The target was an AraC effector-binding domain-containing protein from the Sinorhizobium/Ensifer group.

Target sequence: MDAIYEIAERPAQRITGRLWDGTFVEAADGAIHRLIAETQEHRRRTHPRDHAALIGLSWNARPEGFSYLIGYVGEDRATFAAPEHMDLPAMRFATTMHHPEGGDVFVQYRKMFDWIAAAGYAVDTTHLHYREEYEAGFVSPSASSLRLMVPIR

Starting nanobody (VHH) sequence: QWQLVESGGGLVQAGGSLRLSCTASGFTFPIMQMGWYRQTAGNEREWVAWINLFGVIQYADSVKGRFTISRDNAKNTVYLQMNSLKPEDTAVYYCAALEISMKDRIATDYWGQGTPVTVSS

Co-folded model of the target and the binder:
Amino acid sequence: MDAIYEIAERPAQRITGRLWDGTFVEAADGAIHRLIAETQEHRRRTHPRDHAALIGLSWNARPEGFSYLIGYVGEDRATFAAPEHMDLPAMRFATTMHHPEGGDVFVQYRKMFDWIAAAGYAVDTTHLHYREEYEAGFVSPSASSLRLMVPIR
Amino acid sequence: QWQLVESGGGLVQAGGSLRLSCTASGFTFPIMQMGWYRQTAGNEREWVAWINLFGVIQYADSVKGRFTISRDNAKNTVYLQMNSLKPEDTAVYYCAALEISMKDRIATDYWGQGTPVTVSS
Repeated sequence: MDAIYEIAERPAQRITGRLWDGTFVEAADGAIHRLIAETQEHRRRTHPRDHAALIGLSWNARPEGFSYLIGYVGEDRATFAAPEHMDLPAMRFATTMHHPEGGDVFVQYRKMFDWIAAAGYAVDTTHLHYREEYEAGFVSPSASSLRLMVPIR
Repeated sequence: QWQLVESGGGLVQAGGSLRLSCTASGFTFPIMQMGWYRQTAGNEREWVAWINLFGVIQYADSVKGRFTISRDNAKNTVYLQMNSLKPEDTAVYYCAALEISMKDRIATDYWGQGTPVTVSS
């Protein structure tokens, strides 16, 4: 176990993007990967000099699946034809970088929950279940790193 | 090989309690979500209680306040404490588990064989 866990803060902000809702089977079959790739490609066309991180948000995980908003900070309507929005308050997160060689991303979340408890925090699901940040060159969890973020109080 | 081993079902009087358990073993990837469904004859399985991959607990409205799900991560075991049982809780209760790996493109639902619960009036 070599993960480094930190506390990060993000200001109050709007995330504007595309909403996906589906099953864990669909996600494992590449649905989220394709959505990320499409969103990044569109962003490169509309904002070719922008290196902003792509943000993924989930708030209603359920037995069969989950919802996922994939987008960018701000009001950028030029990136998306029919944008969806989520307004987040200022929030604190437990965070770590997930690397491809570090195993499965869901195993990392379990370890992060253990760390949160041991560090004296509590998971806060008031606004969302988790946040992920993808750098502009992200390809997939098996090839690229991403930042995992769990809301805490 | 993988296993989902259920126990704790049986016959109980209305108002009584039962505790179900389900232990997962032998999976290639960690079991990240576990929970319970139930099924009456001639109907589809219905969701009862679930612990998702982020540890969030959810209950069907029909059991809120009466049933409690918990998990022992060290044993890969999920429990369902069923209190204040009613005749309409009579069903076969199935343990369900999701084995998931995004890296290896695995998302497979697994089901136990079911444990019958009968609540007599």

All structures and binding effects described here came from computation rather than measurement.

## Variant 1: L53K, I100Y and R105E

The first variant combined L53K in CDR2 with I100Y and R105E in CDR3, numbered sequentially along the chain. Binder L53 and I100 had both rested against target F24 and F106, while R105 touched target A28 and hydrogen-bonded to the backbone of D29. With these mutations in place, predicted binding fell. The complex could not be modelled reliably, and the starting sequence remained the working design. A charge beside aromatic rings, or a glutamate near acidic D29, may have been unfavorable, but the effects could not be separated.

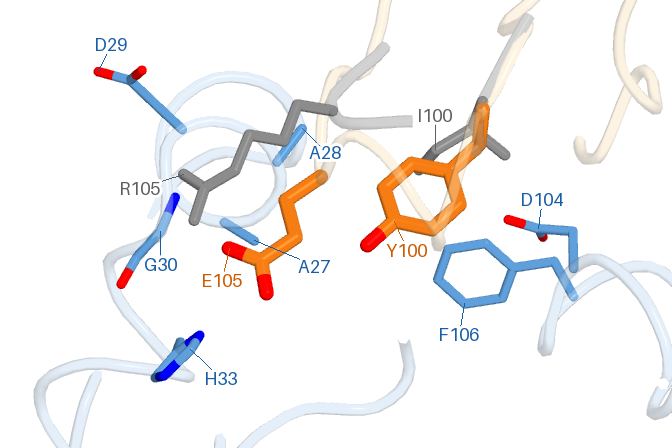
I100Y and R105E are overlaid on the earlier pose near target A28, D29 and F106, with old side chains gray, new ones orange and target residues blue. The close-ups each come from a single predicted structure, whose polar contacts are dashed; some don't hold up in repeat predictions, and the text doesn't count them.

## Variant 2: S101G

S101G removed a CDR3 side chain that had hydrogen-bonded to target D104. Placed in the working design, it shifted predicted binding unfavorably and was dropped. No dependable pose emerged, but loss of the hydroxyl and greater loop flexibility were both plausible causes.

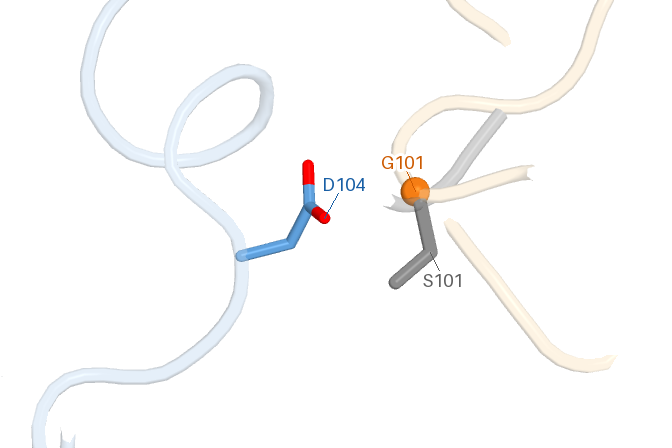
S101G is overlaid on the earlier pose beside target D104.

## Variant 3: P30N

P30N replaced a CDR1 proline that had lain against target V107. Judged against the working design, the variant's modelled hold was firmer, and it was carried forward. The asparagine touched target F106 as well as V107, although binder Q33 lost contact with target F24. The broader contact with the helix bearing F106 may have contributed.

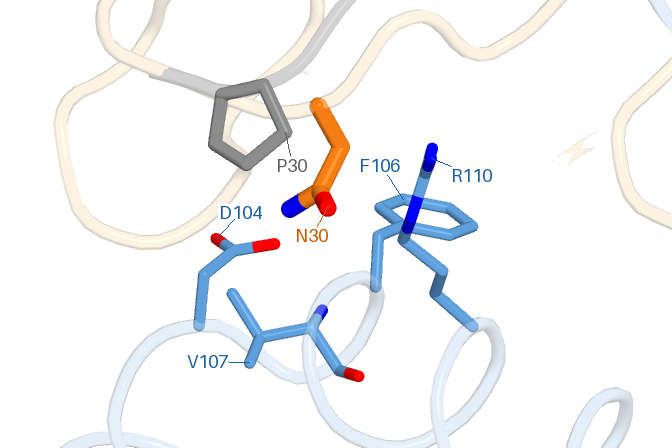
P30N is shown with target F106, V107 and R110.

## Variant 4: N30P, L53F and K103Y

N30P was combined with L53F and the CDR3 mutation K103Y. Binder N30 had contacted target F106 and V107, L53 now met target F106 and R110, and the K103 backbone had hydrogen-bonded to target D104. The computed change in binding was a decrease, so the working design stood. Without a trustworthy structure, the loss could not be assigned to any one mutation.

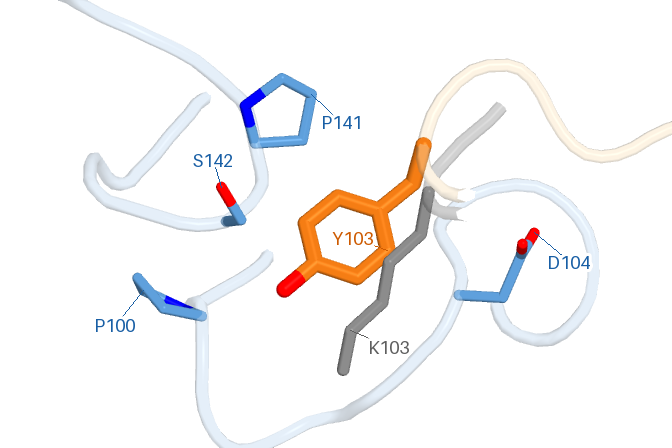
K103Y is shown with target P100, D104 and S142.

## Variant 5: F54Y

F54Y added a hydroxyl to a CDR2 ring nestled among target F106, Y109, F113 and Y130. With tyrosine in place, predicted binding fell sharply, and phenylalanine was retained. The new contacts were uncertain, but this aromatic cluster probably offered little room or compensation for a buried polar group.

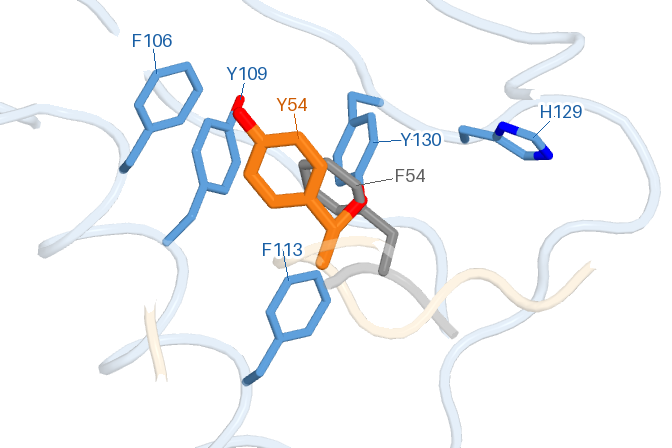
F54Y is shown among target F106, Y109, F113 and Y130.

## Variant 6: A107Y

A107Y enlarged a CDR3 residue that had sat against target F24 and V25. Introduced into the working design, it had a strongly unfavorable effect on expected binding and was set aside. The binder could not be placed with confidence; a tyrosine may simply have been too large for a space suited to a methyl group.

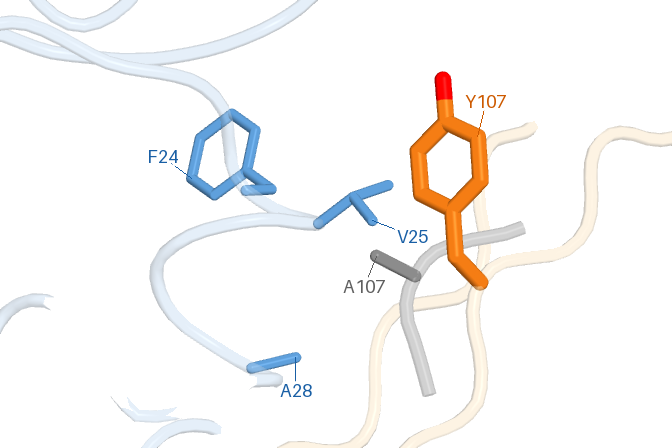
A107Y is shown beside target F24, V25 and A28.

## Variant 7: I100F

I100F put an aromatic ring where the CDR3 isoleucine had contacted target F24 and F106. Relative to the working design, the predicted hold was far looser, and the variant was not kept. No reliable pose was available to explain this, although the ring may have fitted poorly in a binder carrying N30 and M32.

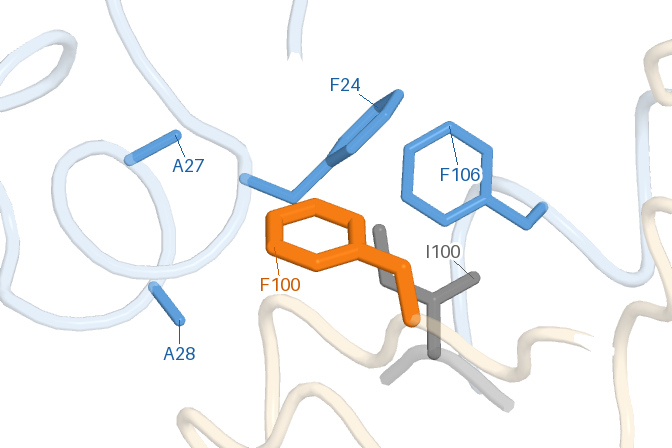
I100F is shown with target F24, A27, A28 and F106.

## Variant 8: N30P, M32I and I100F

Here I100F was accompanied by N30P and M32I in CDR1. Binder N30 had touched target F106 and V107, while M32 and I100 both met target F24 and F106. The computed change in binding was a large increase, and this variant became the working design.

Binder F100 kept both aromatic partners and also reached target A27 and A28. I32 retained the methionine's contacts, and P30 met target D104, F106 and V107. Elsewhere, binder Q33 regained target F24, while M102 gained target I32 but lost A28, F106 and its backbone hydrogen bond to D104. Since I100F alone had been harmful, its effect appeared to depend on CDR1. Binder positions 32 and 100 shared target partners, so the shorter isoleucine may have made room for the ring, although a role for P30 could not be excluded.

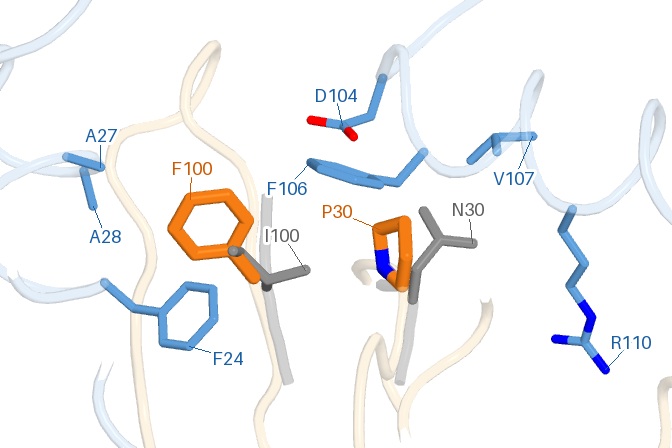
I100F and N30P are shown with target F24, A27, A28, F106 and V107.

## Variant 9: F100V

F100V shrank the side chain that had spanned target F24, A27, A28 and F106. With valine in place, modelled binding declined, so F100 stayed. Valine reached only F24 and F106. Binder M102 reverted to its earlier contacts, while P30 lost target D104 and Q33 lost target F24. The ring's greater reach therefore seemed useful in this background.

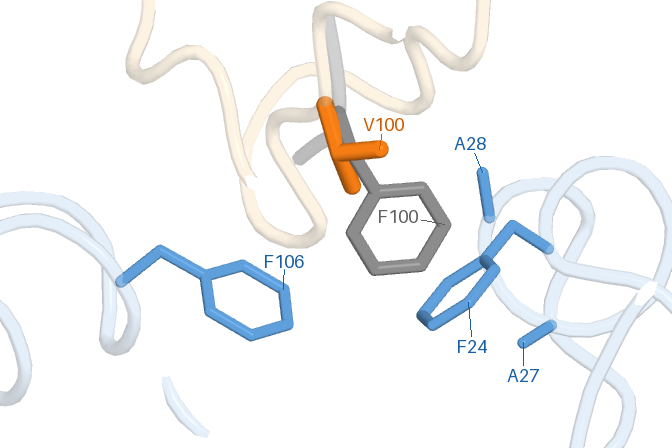
F100V is shown with target F24, A27, A28 and F106.

## Variant 10: F54V

F54V removed the CDR2 ring that had contacted target F106, Y109, F113 and Y130. In the working design, it shifted predicted binding steeply downward and was discarded. The modelled arrangement was uncertain, but a short, branched side chain was unlikely to fill the space among those rings.

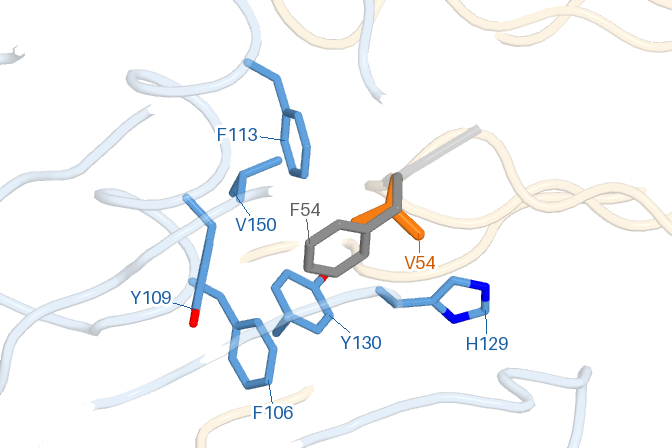
F54V is shown among target F106, Y109, F113 and Y130.

## Variant 11: D104Y

D104Y replaced the binder's own D104, a CDR3 residue with no persistent target contact. Compared with the working design, the variant was predicted to hold more firmly, and it was adopted. The tyrosine only grazed target G103 and D104. Removing a negative charge near the target's aspartate might have helped, but such light contacts did not clearly explain the gain.

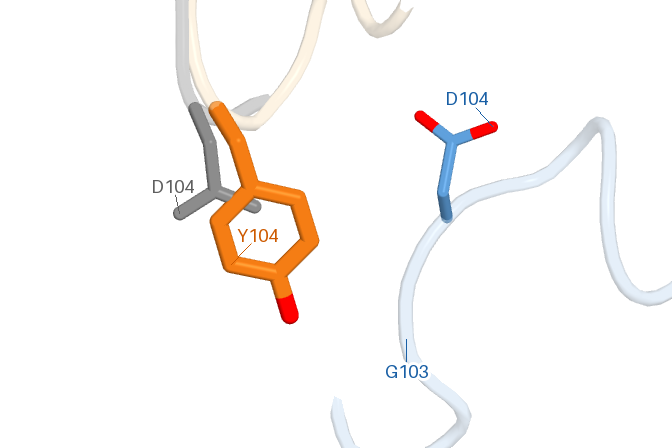
Binder D104Y is shown beside target G103 and D104.

## Variant 12: K103Y

K103Y, now made alone, replaced a CDR3 lysine that had hydrogen-bonded to the backbone of target P100. The calculations returned a large decrease in binding, and the lysine was kept. No convincing pose was obtained, but a rigid ring probably could not reproduce the flexible amine's approach to that backbone.

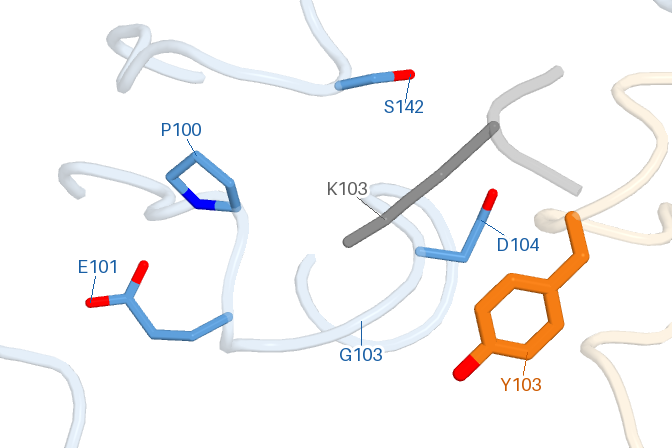
K103Y is overlaid on the earlier pose near target P100, E101 and D104.

## Variant 13: Y104S

Y104S put a small polar residue where the binder's tyrosine had brushed target G103 and D104. With serine in place, expected binding dropped markedly, and tyrosine was retained. The new contacts could not be established. Because serine is also uncharged, charge removal alone seemed insufficient to explain the tyrosine's advantage; its bulk or its influence on loop shape may have mattered.

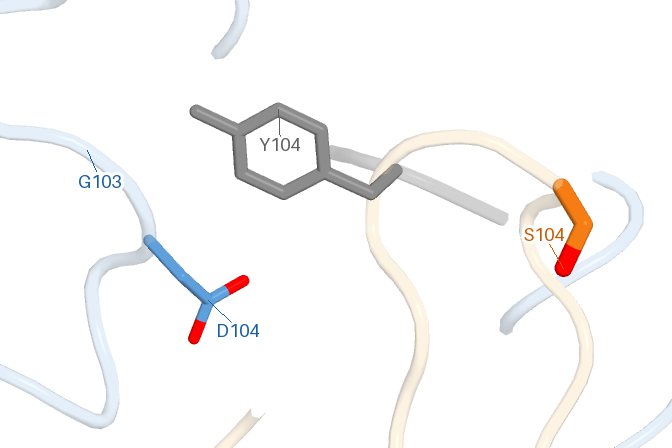
Y104S is overlaid on the earlier pose beside target G103 and D104.

## Variant 14: F54V alongside Y104

F54V was repeated in the binder carrying Y104, where F54 still lay among target F106, Y109, F113 and Y130. Placed in this working design, it moved predicted binding far in the unfavorable direction and was rejected. Valine made no lasting target contact, and the binder shifted position. Binder Q58 lost its hydrogen bond to target A61 and its contact with R62, and framework N73 lost its backbone hydrogen bond to target R110. These wider losses suggested that the ring helped to seat the whole binder.

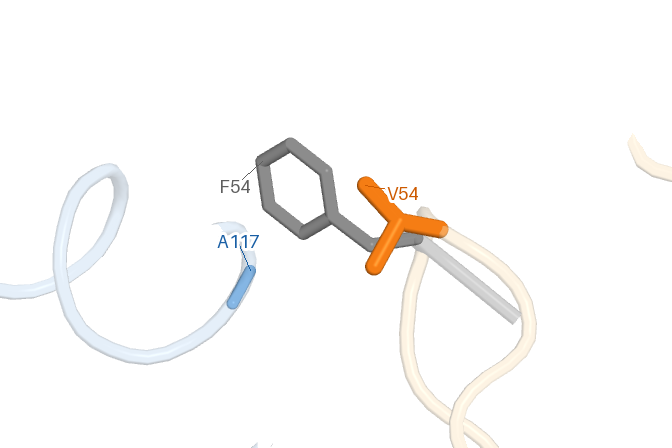
F54V is shown with target A117, with the old binder overlaid on the new pose.

## Variant 15: P30W, F54M and S101R

P30W, F54M and S101R altered all three CDRs. Binder P30 had touched target F106 and V107, F54 had occupied the aromatic cluster, and S101 had hydrogen-bonded to target D104. Against the working design, the computed hold was much looser, and none was retained. The variant had no well-defined placement. Crowding at positions 30 and 101 and loss of the ring at 54 were all possible causes.

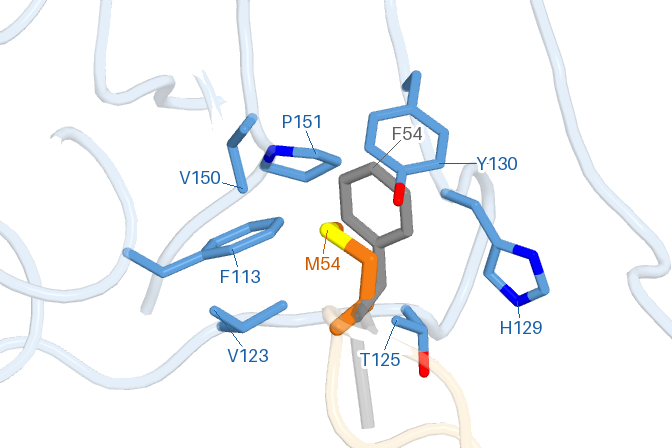
F54M is shown with target F113, H129 and Y130.

## Variant 16: Q33S, F100P and A107L

Q33S, F100P and A107L changed three binder residues around target F24. Q33, in CDR1, had also hydrogen-bonded to the backbone of target P63, F100 had reached target A27, A28 and F106, and A107 had met target V25. The predicted change in binding was a large decrease, leaving the working design unchanged. No credible pose distinguished among a lost hydrogen bond, a proline-distorted loop and crowding by leucine as explanations.

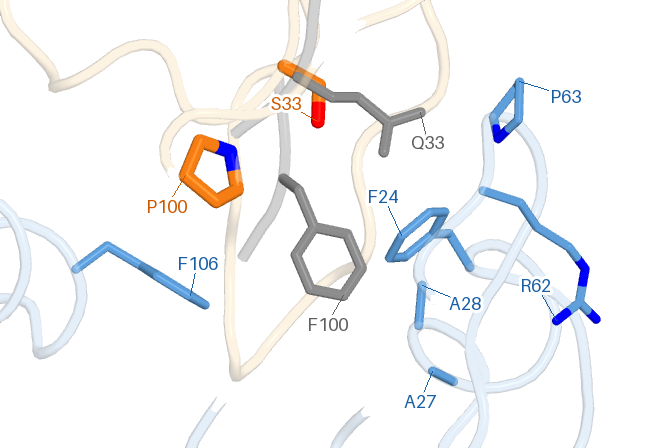
F100P and Q33S are shown with target F24, P63 and F106.

## The final design and the target's preferences

The best design overall was variant 11, which differed from the start by M32I, I100F and D104Y. It was predicted to bind far better than the start, and its interface was modelled with confidence.

Final sequence: QWQLVESGGGLVQAGGSLRLSCTASGFTFPIIQMGWYRQTAGNEREWVAWINLFGVIQYADSVKGRFTISRDNAKNTVYLQMNSLKPEDTAVYYCAALEFSMKYRIATDYWGQGTPVTVSS

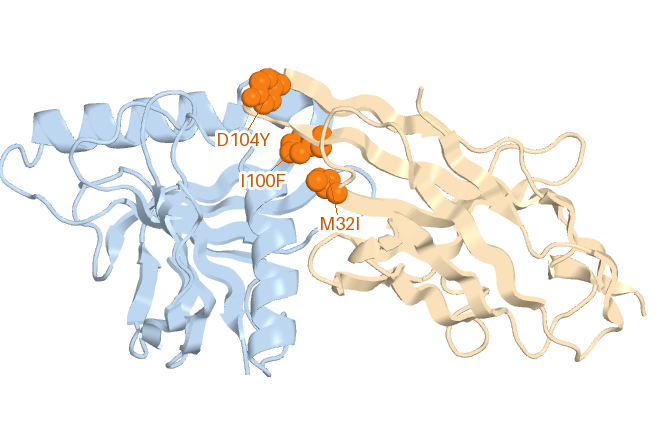
The final complex is shown with the target pale blue, the binder pale orange and side chains that differ from the start as orange spheres.

The predictions favored a closely fitted hydrophobic interface built around two binder phenylalanines. F54 sat among target F106, Y109, F113 and Y130, while F100 spanned target F24, A27, A28 and F106 and was favored in the company of binder P30 and I32. A small alanine at binder position 107 suited target F24 and V25. Among the polar contacts, the models preferred S101 for its hydrogen bond to target D104 and K103, which reached the backbone of target P100; binder R105 formed a salt bridge with target D29 but was never changed alone. Tyrosine was preferred at binder position 104, for reasons the contacts left unclear.

The changes to avoid, according to these predictions, were adding a hydroxyl to binder F54 or shrinking it, placing a large ring at 103 or 107, reducing 101 to glycine or 104 to serine, and introducing F100 without its accompanying CDR1 residues.